# Fitting an antibody to the THEM4 surface

An arginine on a helix of the acyl-coenzyme A thioesterase THEM4, from Burkholderiales, meets both chains of the antibody Fv examined here. It offers a positive charge and a long side chain to rest against.

Target sequence: MQDRLQVHCFGCGTLNERGLHIKSRWDGGEFVCIWQPGPEHIGFPGYVYGGTIASVVDCHAIWASVSMHCRETAHDLNSGPPPFAVVTGSLRVNYLKPALVAQALELRARIVEHGERKSIVACSVRQGSVECATAEVITVRVKALG

Starting Fv: VH: QVQLQESGPGLVAPSQSLSITCTVSGFSLTDYVVNWVRQPPGKGLEWLGMINGEGTTYYNSALKSRLSISKDNSKSQVFLKMNSLHTDDTARYYCARLRRHALDYWGQGTTLTVSS VL: DIVLTQSPASLSASVGETVTITCRASGNLDGFLAWYQQKQGKSPQLLVYYADKLADGVPSRFSGSGSGTQYSLKINSLQPEDFGSYYCQHHDVKTLTFGGGTKLEIK

Computed backbone of the complex, before any changes:
Amino acid sequence: MQDRLQVHCFGCGTLNERGLHIKSRWDGGEFVCIWQPGPEHIGFPGYVYGGTIASVVDCHAIWASVSMHCRETAHDLNSGPPPFAVVTGSLRVNYLKPALVAQALELRARIVEHGERKSIVACSVRQGSVECATAEVITVRVKALG
Amino acid sequence: QVQLQESGPGLVAPSQSLSITCTVSGFSLTDYVVNWVRQPPGKGLEWLGMINGEGTTYYNSALKSRLSISKDNSKSQVFLKMNSLHTDDTARYYCARLRRHALDYWGQGTTLTVSS
Amino acid sequence: DIVLTQSPASLSASVGETVTITCRASGNLDGFLAWYQQKQGKSPQLLVYYADKLADGVPSRFSGSGSGTQYSLKINSLQPEDFGSYYCQHHDVKTLTFGGGTKLEIK
């Protein structure tokens, strides 16, 4: 989904060589991202830095909200950026188990509340059967910033 | 309070053109998508097309060649034009506001009869 | 192009009964399905959006459910005012589609 816009976002931007380059898609009622950490994303040896997990969650949740707002306003992302932006209002991450750097992260997000401007997105972060983190992200639709 | 109201010619001859106006109040056409829907007598609902806040239009593919939707944001009006009318175009025509992927407010509709 | 198939096309039921109307889609709707009630000679009225959320003012005897390609509207304890036609609807960015309708007659 993020490939539809050419931007410099650290989380998903195709134009940011040093970014995380997350890719997300809808799978039924869940918004899914599979992302492989690299050696530059380590906290303790062998484990993913908690801030990296927060960054992936933040960008993934924002795009779930962008997708919902685009559908509601009948905006086709192939025609260019929407006339709105979505920003993070709050990001709450609960770290449950360490995440291994050698394995991909699977993020699954659901929009649990959707208002005209504010949305609440719940996200899980897993490696196989292990739930590494859960998150709640509050997103806010605003006028486009430029 | 949100309201939509359609106005149109009522009776039109075959091969002529239809023009219907939807006048809205209680919301801005720059903030919401407006849809056109018709219902032939005794039949179901048929979506015709929509216009979004930016003015982009999308149409029912089966009718696209005959349809044109436009709006005037300052007058709070949305316009439906349909060319080359057939007797099969006899129906009640509605405009409705899109919100939360659904049509939450509908006009009362205006009846078009296509007859010689 | 998504096609919505409603069943049954018509049904009769008594006041106090519970009925279920179904809407089957030709492709995944991701829960973006709405239900409408239309009484004879009136405009349609929204009952349900997002598959299972009741619109403002809709009695709690109405409920929506479903996911993927299968959706249902359930009406508990039918009342005389529930007579009419029911339509499902899907919206995706560029398109909006209605089901063929279900006529509910109360005995």

Numbering runs sequentially along each chain, rather than by an antibody scheme. HC and LC mark the heavy and light chains, and unmarked residues, such as that arginine, Arg71, belong to the target. All structures and binding changes here are computed predictions, not laboratory measurements. Each variant is built on and compared with the baseline, the best design so far.

## 1. LC His91Asp

LC His91, in CDR-L3, only grazes Arg71. Aspartate here is predicted to be strongly deleterious, and the model finds no reliable way to dock the variant. An acid near arginine looks attractive, but LC Asp30 and LC Asp92 already pair with Arg71, so this position may be better served by a ring. The baseline stays.

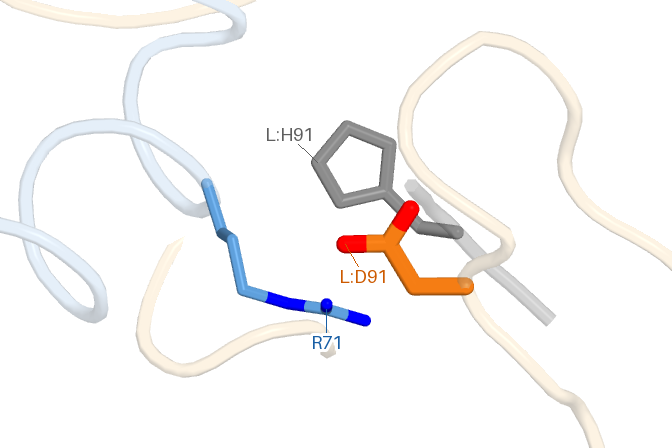
LC His91Asp beside Arg71, with the old side chain gray, the new one orange and target residues blue. These views use one predicted model apiece and draw its polar contacts as dashes; only those that persist from model to model count as bonds in the text.

## 2. HC Tyr32Asp, HC Asn52Pro and LC Asp30Ala

HC Tyr32 hydrogen-bonds to Glu116, and HC Asn52 to the Ala74 backbone. LC Asp30 lies against Gly28 and forms a salt bridge with Arg71. The variant ranks far lower and is dropped, with no trustworthy structure. Each mutation removes a polar contact's partner, but their effects cannot be separated.

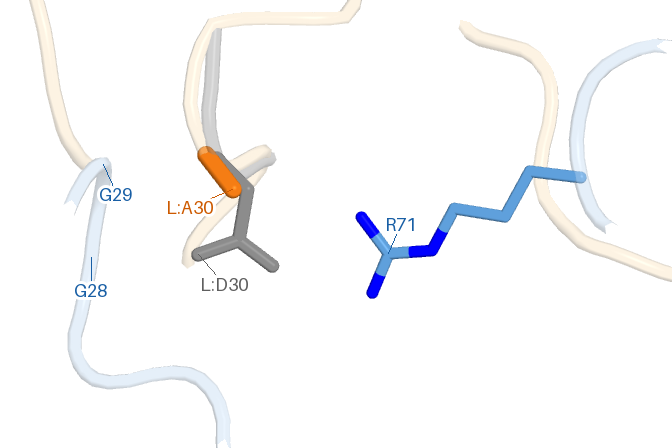
LC Asp30Ala laid onto the baseline pose, with Gly28, Gly29 and Arg71.

## 3. HC Arg100Lys

HC Arg100, in CDR-H3, has only marginal contact with Glu72. The swap is predicted to be neutral and is not kept. The lysine's backbone hydrogen-bonds to Glu72, and LC Asp30 gains a bond to the Gly29 backbone. Charge is preserved and neither bond needs the lysine side chain, which may explain the tie.

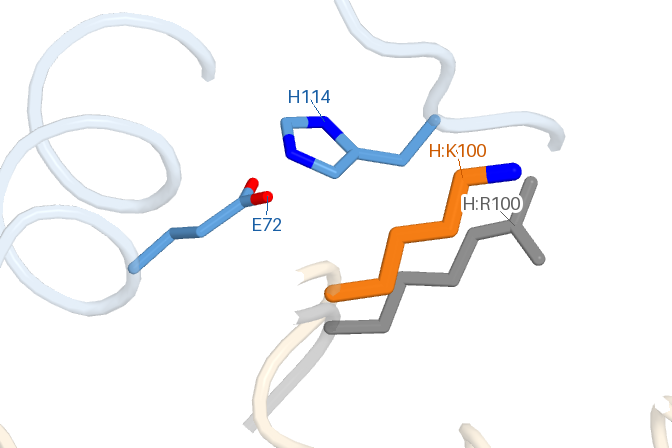
HC Arg100Lys with Glu72 and His114.

## 4. LC Asp30Phe, LC Val93Leu and LC Lys94Arg

LC Asp30 pairs with Arg71, and LC Lys94 with Asp76. LC Val93 nestles against Arg71, Ala74, His75 and Asp76. By the model, this variant is less likely to bind, so the baseline stands. Its placement is uncertain, though all three side chains grow and crowding is plausible.

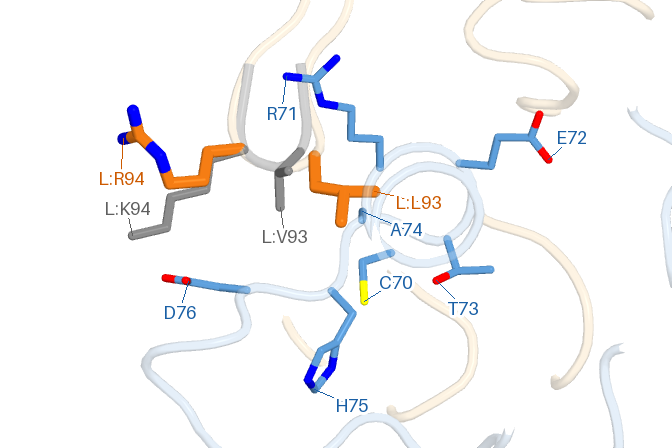
LC Val93Leu and LC Lys94Arg laid onto the baseline pose, with the stretch from Cys70 to Asp76.

## 5. HC Asn52Arg, HC Leu98Ile and LC Val93Tyr

HC Asn52 bonds to the Ala74 backbone, HC Leu98 brushes Glu72, and LC Val93 sits against Arg71 and the loop after the helix. The modelled interaction gets much weaker, and the set is discarded. No dependable complex emerges. Arginine and tyrosine may be too bulky around Ala74, though neither is tested alone.

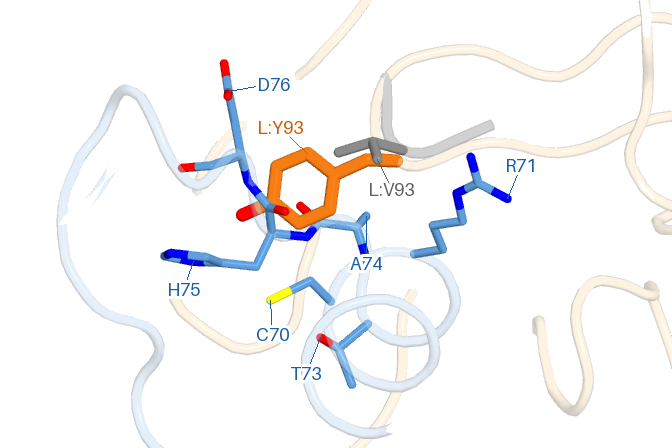
LC Val93Tyr laid onto the baseline pose, near Arg71, Ala74, His75 and Asp76.

## 6. LC Phe32Glu, LC Tyr50Gln and LC His91Glu

LC Phe32 rests on Met68 and Arg71, LC Tyr50 contacts His114, and LC His91 skims Arg71. The combination ranks far lower and is left behind, without a credible pose. Trading rings for flexible polar side chains probably sacrifices packing, and an acid again occupies LC position 91.

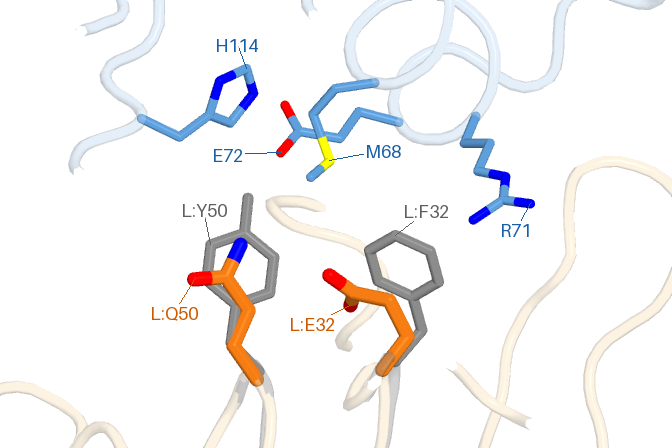
LC Tyr50Gln and LC Phe32Glu laid onto the baseline pose, with Met68, Arg71, Glu72 and His114.

## 7. HC Gly53Leu

HC Gly53, in CDR-H2, makes no consistent contact with the target. With leucine, the design is far more likely to bind, by the model, and becomes the baseline.

The new side chain settles against Thr73 and Pro83, while HC Asn52 adds packing against Ala74. Leucine likely covers nonpolar surface that glycine cannot reach. The gain comes even though LC Asp30 loses its salt bridge with Arg71.

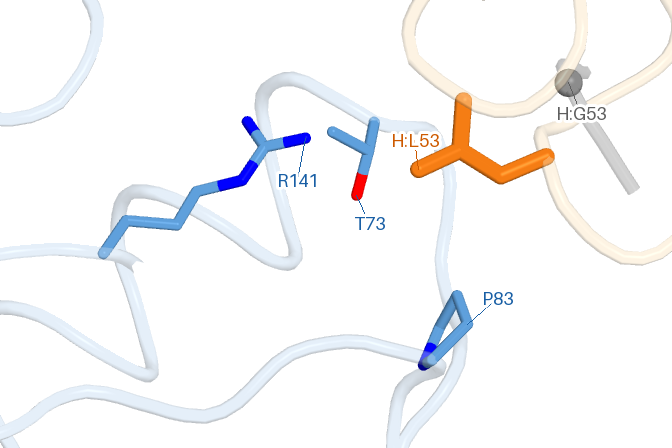
HC Gly53Leu with Thr73, Pro83 and Arg141.

## 8. HC Val33Ile

HC Val33, in CDR-H1, lies against Thr73. Isoleucine is predicted to be highly deleterious and is rejected. The model cannot place this variant with confidence. Since isoleucine adds just one carbon, the space beside the helix may be very tight.

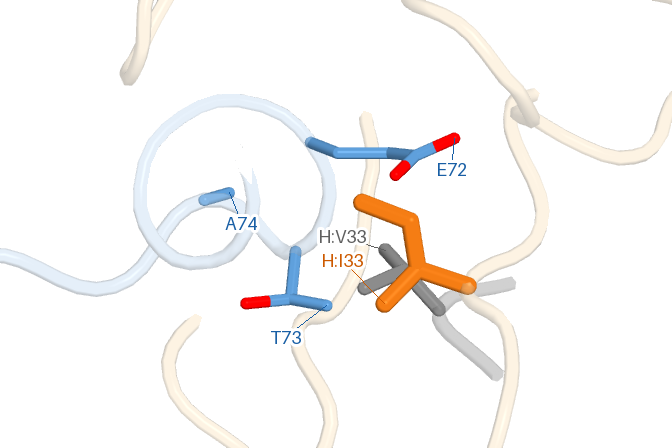
HC Val33Ile with Glu72, Thr73 and Ala74.

## 9. HC Arg99His

HC Arg99 forms a salt bridge with Glu116. The histidine variant ranks lower, so arginine stays. Histidine still touches Glu116 and hydrogen-bonds to Glu72, but the salt bridge is gone. A shorter, mostly uncharged side chain is probably a poorer match for these two acids.

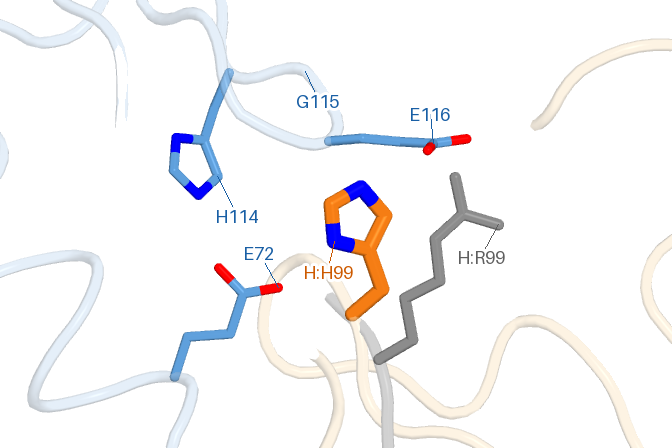
HC Arg99His with Glu72, His114, Gly115 and Glu116.

## 10. HC Val33Ala

This mutation shrinks the valine that contacts Thr73. The modelled interaction weakens, and valine is retained. Alanine hardly reaches Thr73, although LC Val93 picks up contact with Asp76. Together with the isoleucine result, this suggests a space that valine fills closely.

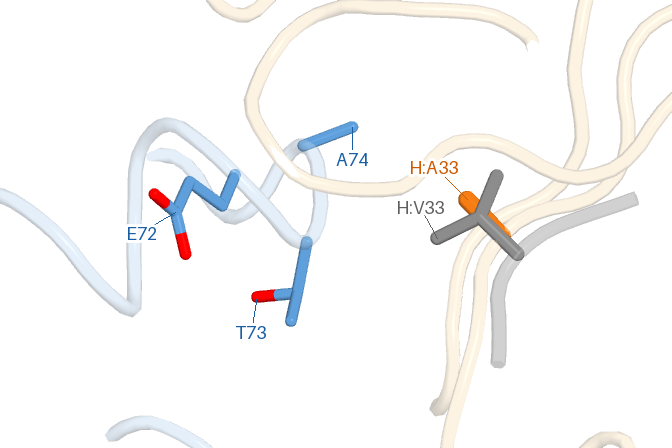
HC Val33Ala with Glu72, Thr73 and Ala74.

## 11. HC His101Ser

HC His101, in CDR-H3, leans on Arg71 and Glu72. Serine is predicted to be beneficial and joins the baseline.

It hydrogen-bonds to Glu72 through both backbone and side chain. HC Val33 and HC Met50 now reach Ala74, and LC Tyr50 meets Met68. A small hydroxyl-bearing residue may let the antibody sit closer to the helix.

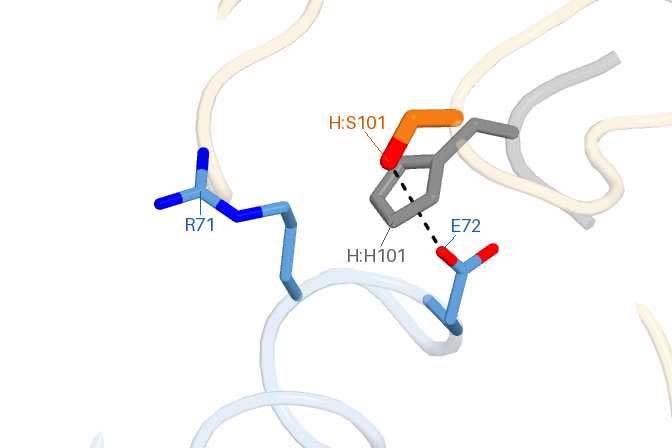
HC His101Ser with Arg71 and Glu72.

## 12. HC Met50Trp

HC Met50, in CDR-H2, touches Ala74. Tryptophan makes binding much less likely, by the model, and is not adopted.

The ring still contacts Ala74, HC Leu98 meets Glu72, and HC Arg100 bonds to the His114 backbone. However, HC Ser101 loses its bonds to Glu72, and HC Asn52 its packing against Ala74. The rigid bulk seems to shift the interface away from a better fit.

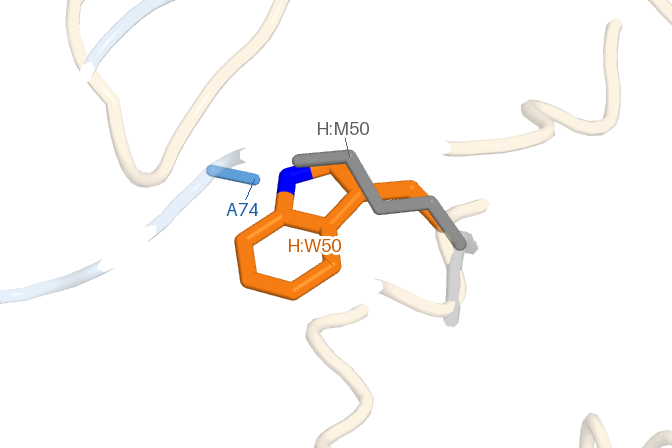
HC Met50Trp beside Ala74.

## 13. HC Asn52Asp, HC Leu53Met and HC Arg99His

HC Asn52 bonds to and rests against Ala74, HC Leu53 covers Thr73 and Pro83, and HC Arg99 pairs with Glu116. This variant ranks far lower, yields no convincing complex and is set aside. HC Arg99His was already unfavorable alone. Aspartate may add to the cost, since it cannot donate a side-chain hydrogen bond as asparagine can.

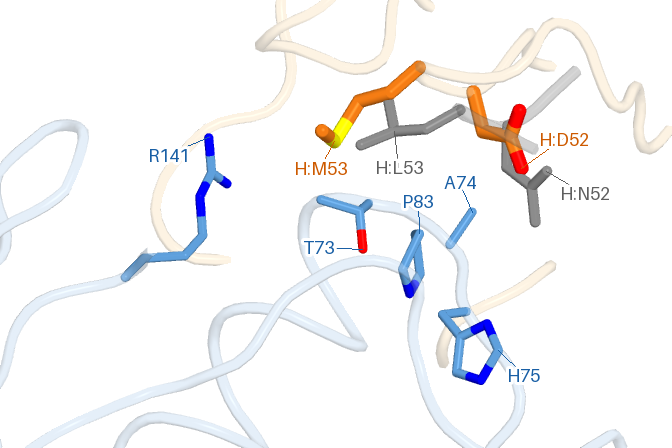
HC Leu53Met and HC Asn52Asp with Thr73, Ala74, His75, Pro83 and Arg141.

## 14. HC Asp31Tyr, LC Gly31Asn and LC His91Tyr

HC Asp31 just reaches Arg141, and LC Gly31 has no stable contact. LC His91 by now lies against Arg71 and hydrogen-bonds to it through its own backbone. The modelled interaction gets stronger, and all three mutations are carried forward.

HC Tyr31 hydrogen-bonds to His69 and His114 and fits against His69, Glu72, Thr73, Glu116 and Arg141. LC Asn31 touches Gly28. LC Tyr91 keeps the histidine's contacts and adds a bond to the Arg71 backbone. Nearby, HC Ser101 bonds to Arg71 and LC Phe32 meets Trp26.

The HC Tyr32 hydrogen bond and HC Arg99 salt bridge to Glu116 disappear, as does the HC Ser101 backbone bond to Glu72. The tyrosines, which combine broad rings with hydroxyls, plausibly compensate, but no single mutation can be credited.

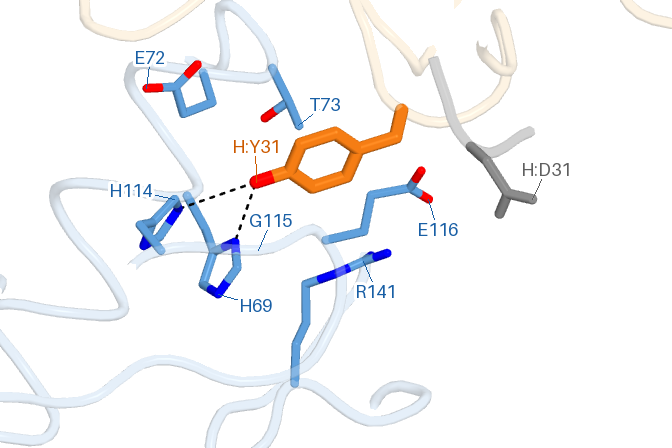
HC Asp31Tyr among His69, Glu72, Thr73, His114, Glu116 and Arg141.

## The resulting design

Variant 14 is the best overall. It ranks far above the start and has a confidently predicted interface. It carries HC Asp31Tyr, HC Gly53Leu, HC His101Ser, LC Gly31Asn and LC His91Tyr.

Final Fv: VH: QVQLQESGPGLVAPSQSLSITCTVSGFSLTYYVVNWVRQPPGKGLEWLGMINLEGTTYYNSALKSRLSISKDNSKSQVFLKMNSLHTDDTARYYCARLRRSALDYWGQGTTLTVSS VL: DIVLTQSPASLSASVGETVTITCRASGNLDNFLAWYQQKQGKSPQLLVYYADKLADGVPSRFSGSGSGTQYSLKINSLQPEDFGSYYCQHYDVKTLTFGGGTKLEIK

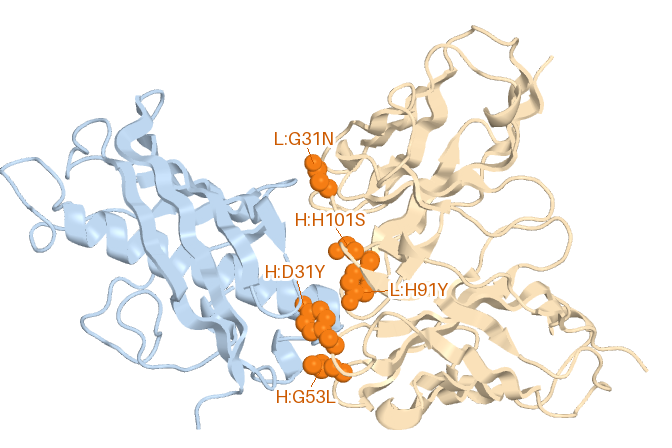
The final complex, with the target pale blue, the antibody pale orange and mutated side chains as orange spheres.

## What this target wants

The predictions favor close packing along the helix and loop from Met68 to Asp76. The clearest single gains are leucine at HC 53, against Thr73 and Pro83, and a small hydrogen-bonding serine at HC 101, beside Arg71 and Glu72. Near Thr73 and Ala74, valine suits HC 33 and flexible methionine suits HC 50.

The best model also surrounds Arg71 with LC Phe32, LC Tyr91 and LC Val93, and places HC Tyr31 against His69 and His114, although the two tyrosines are supported only as part of a group. HC Asn52, HC Glu54 and LC Lys94 supply polar contacts to the Ala74 backbone, His75 and Asp76, respectively.

The predictions disfavor an acid at LC 91, histidine at HC 99, a larger or smaller side chain at HC 33, and tryptophan at HC 50. Salt bridges can be traded away, as two of the improvements show, so here the model appears to reward fit more than simple charge matching.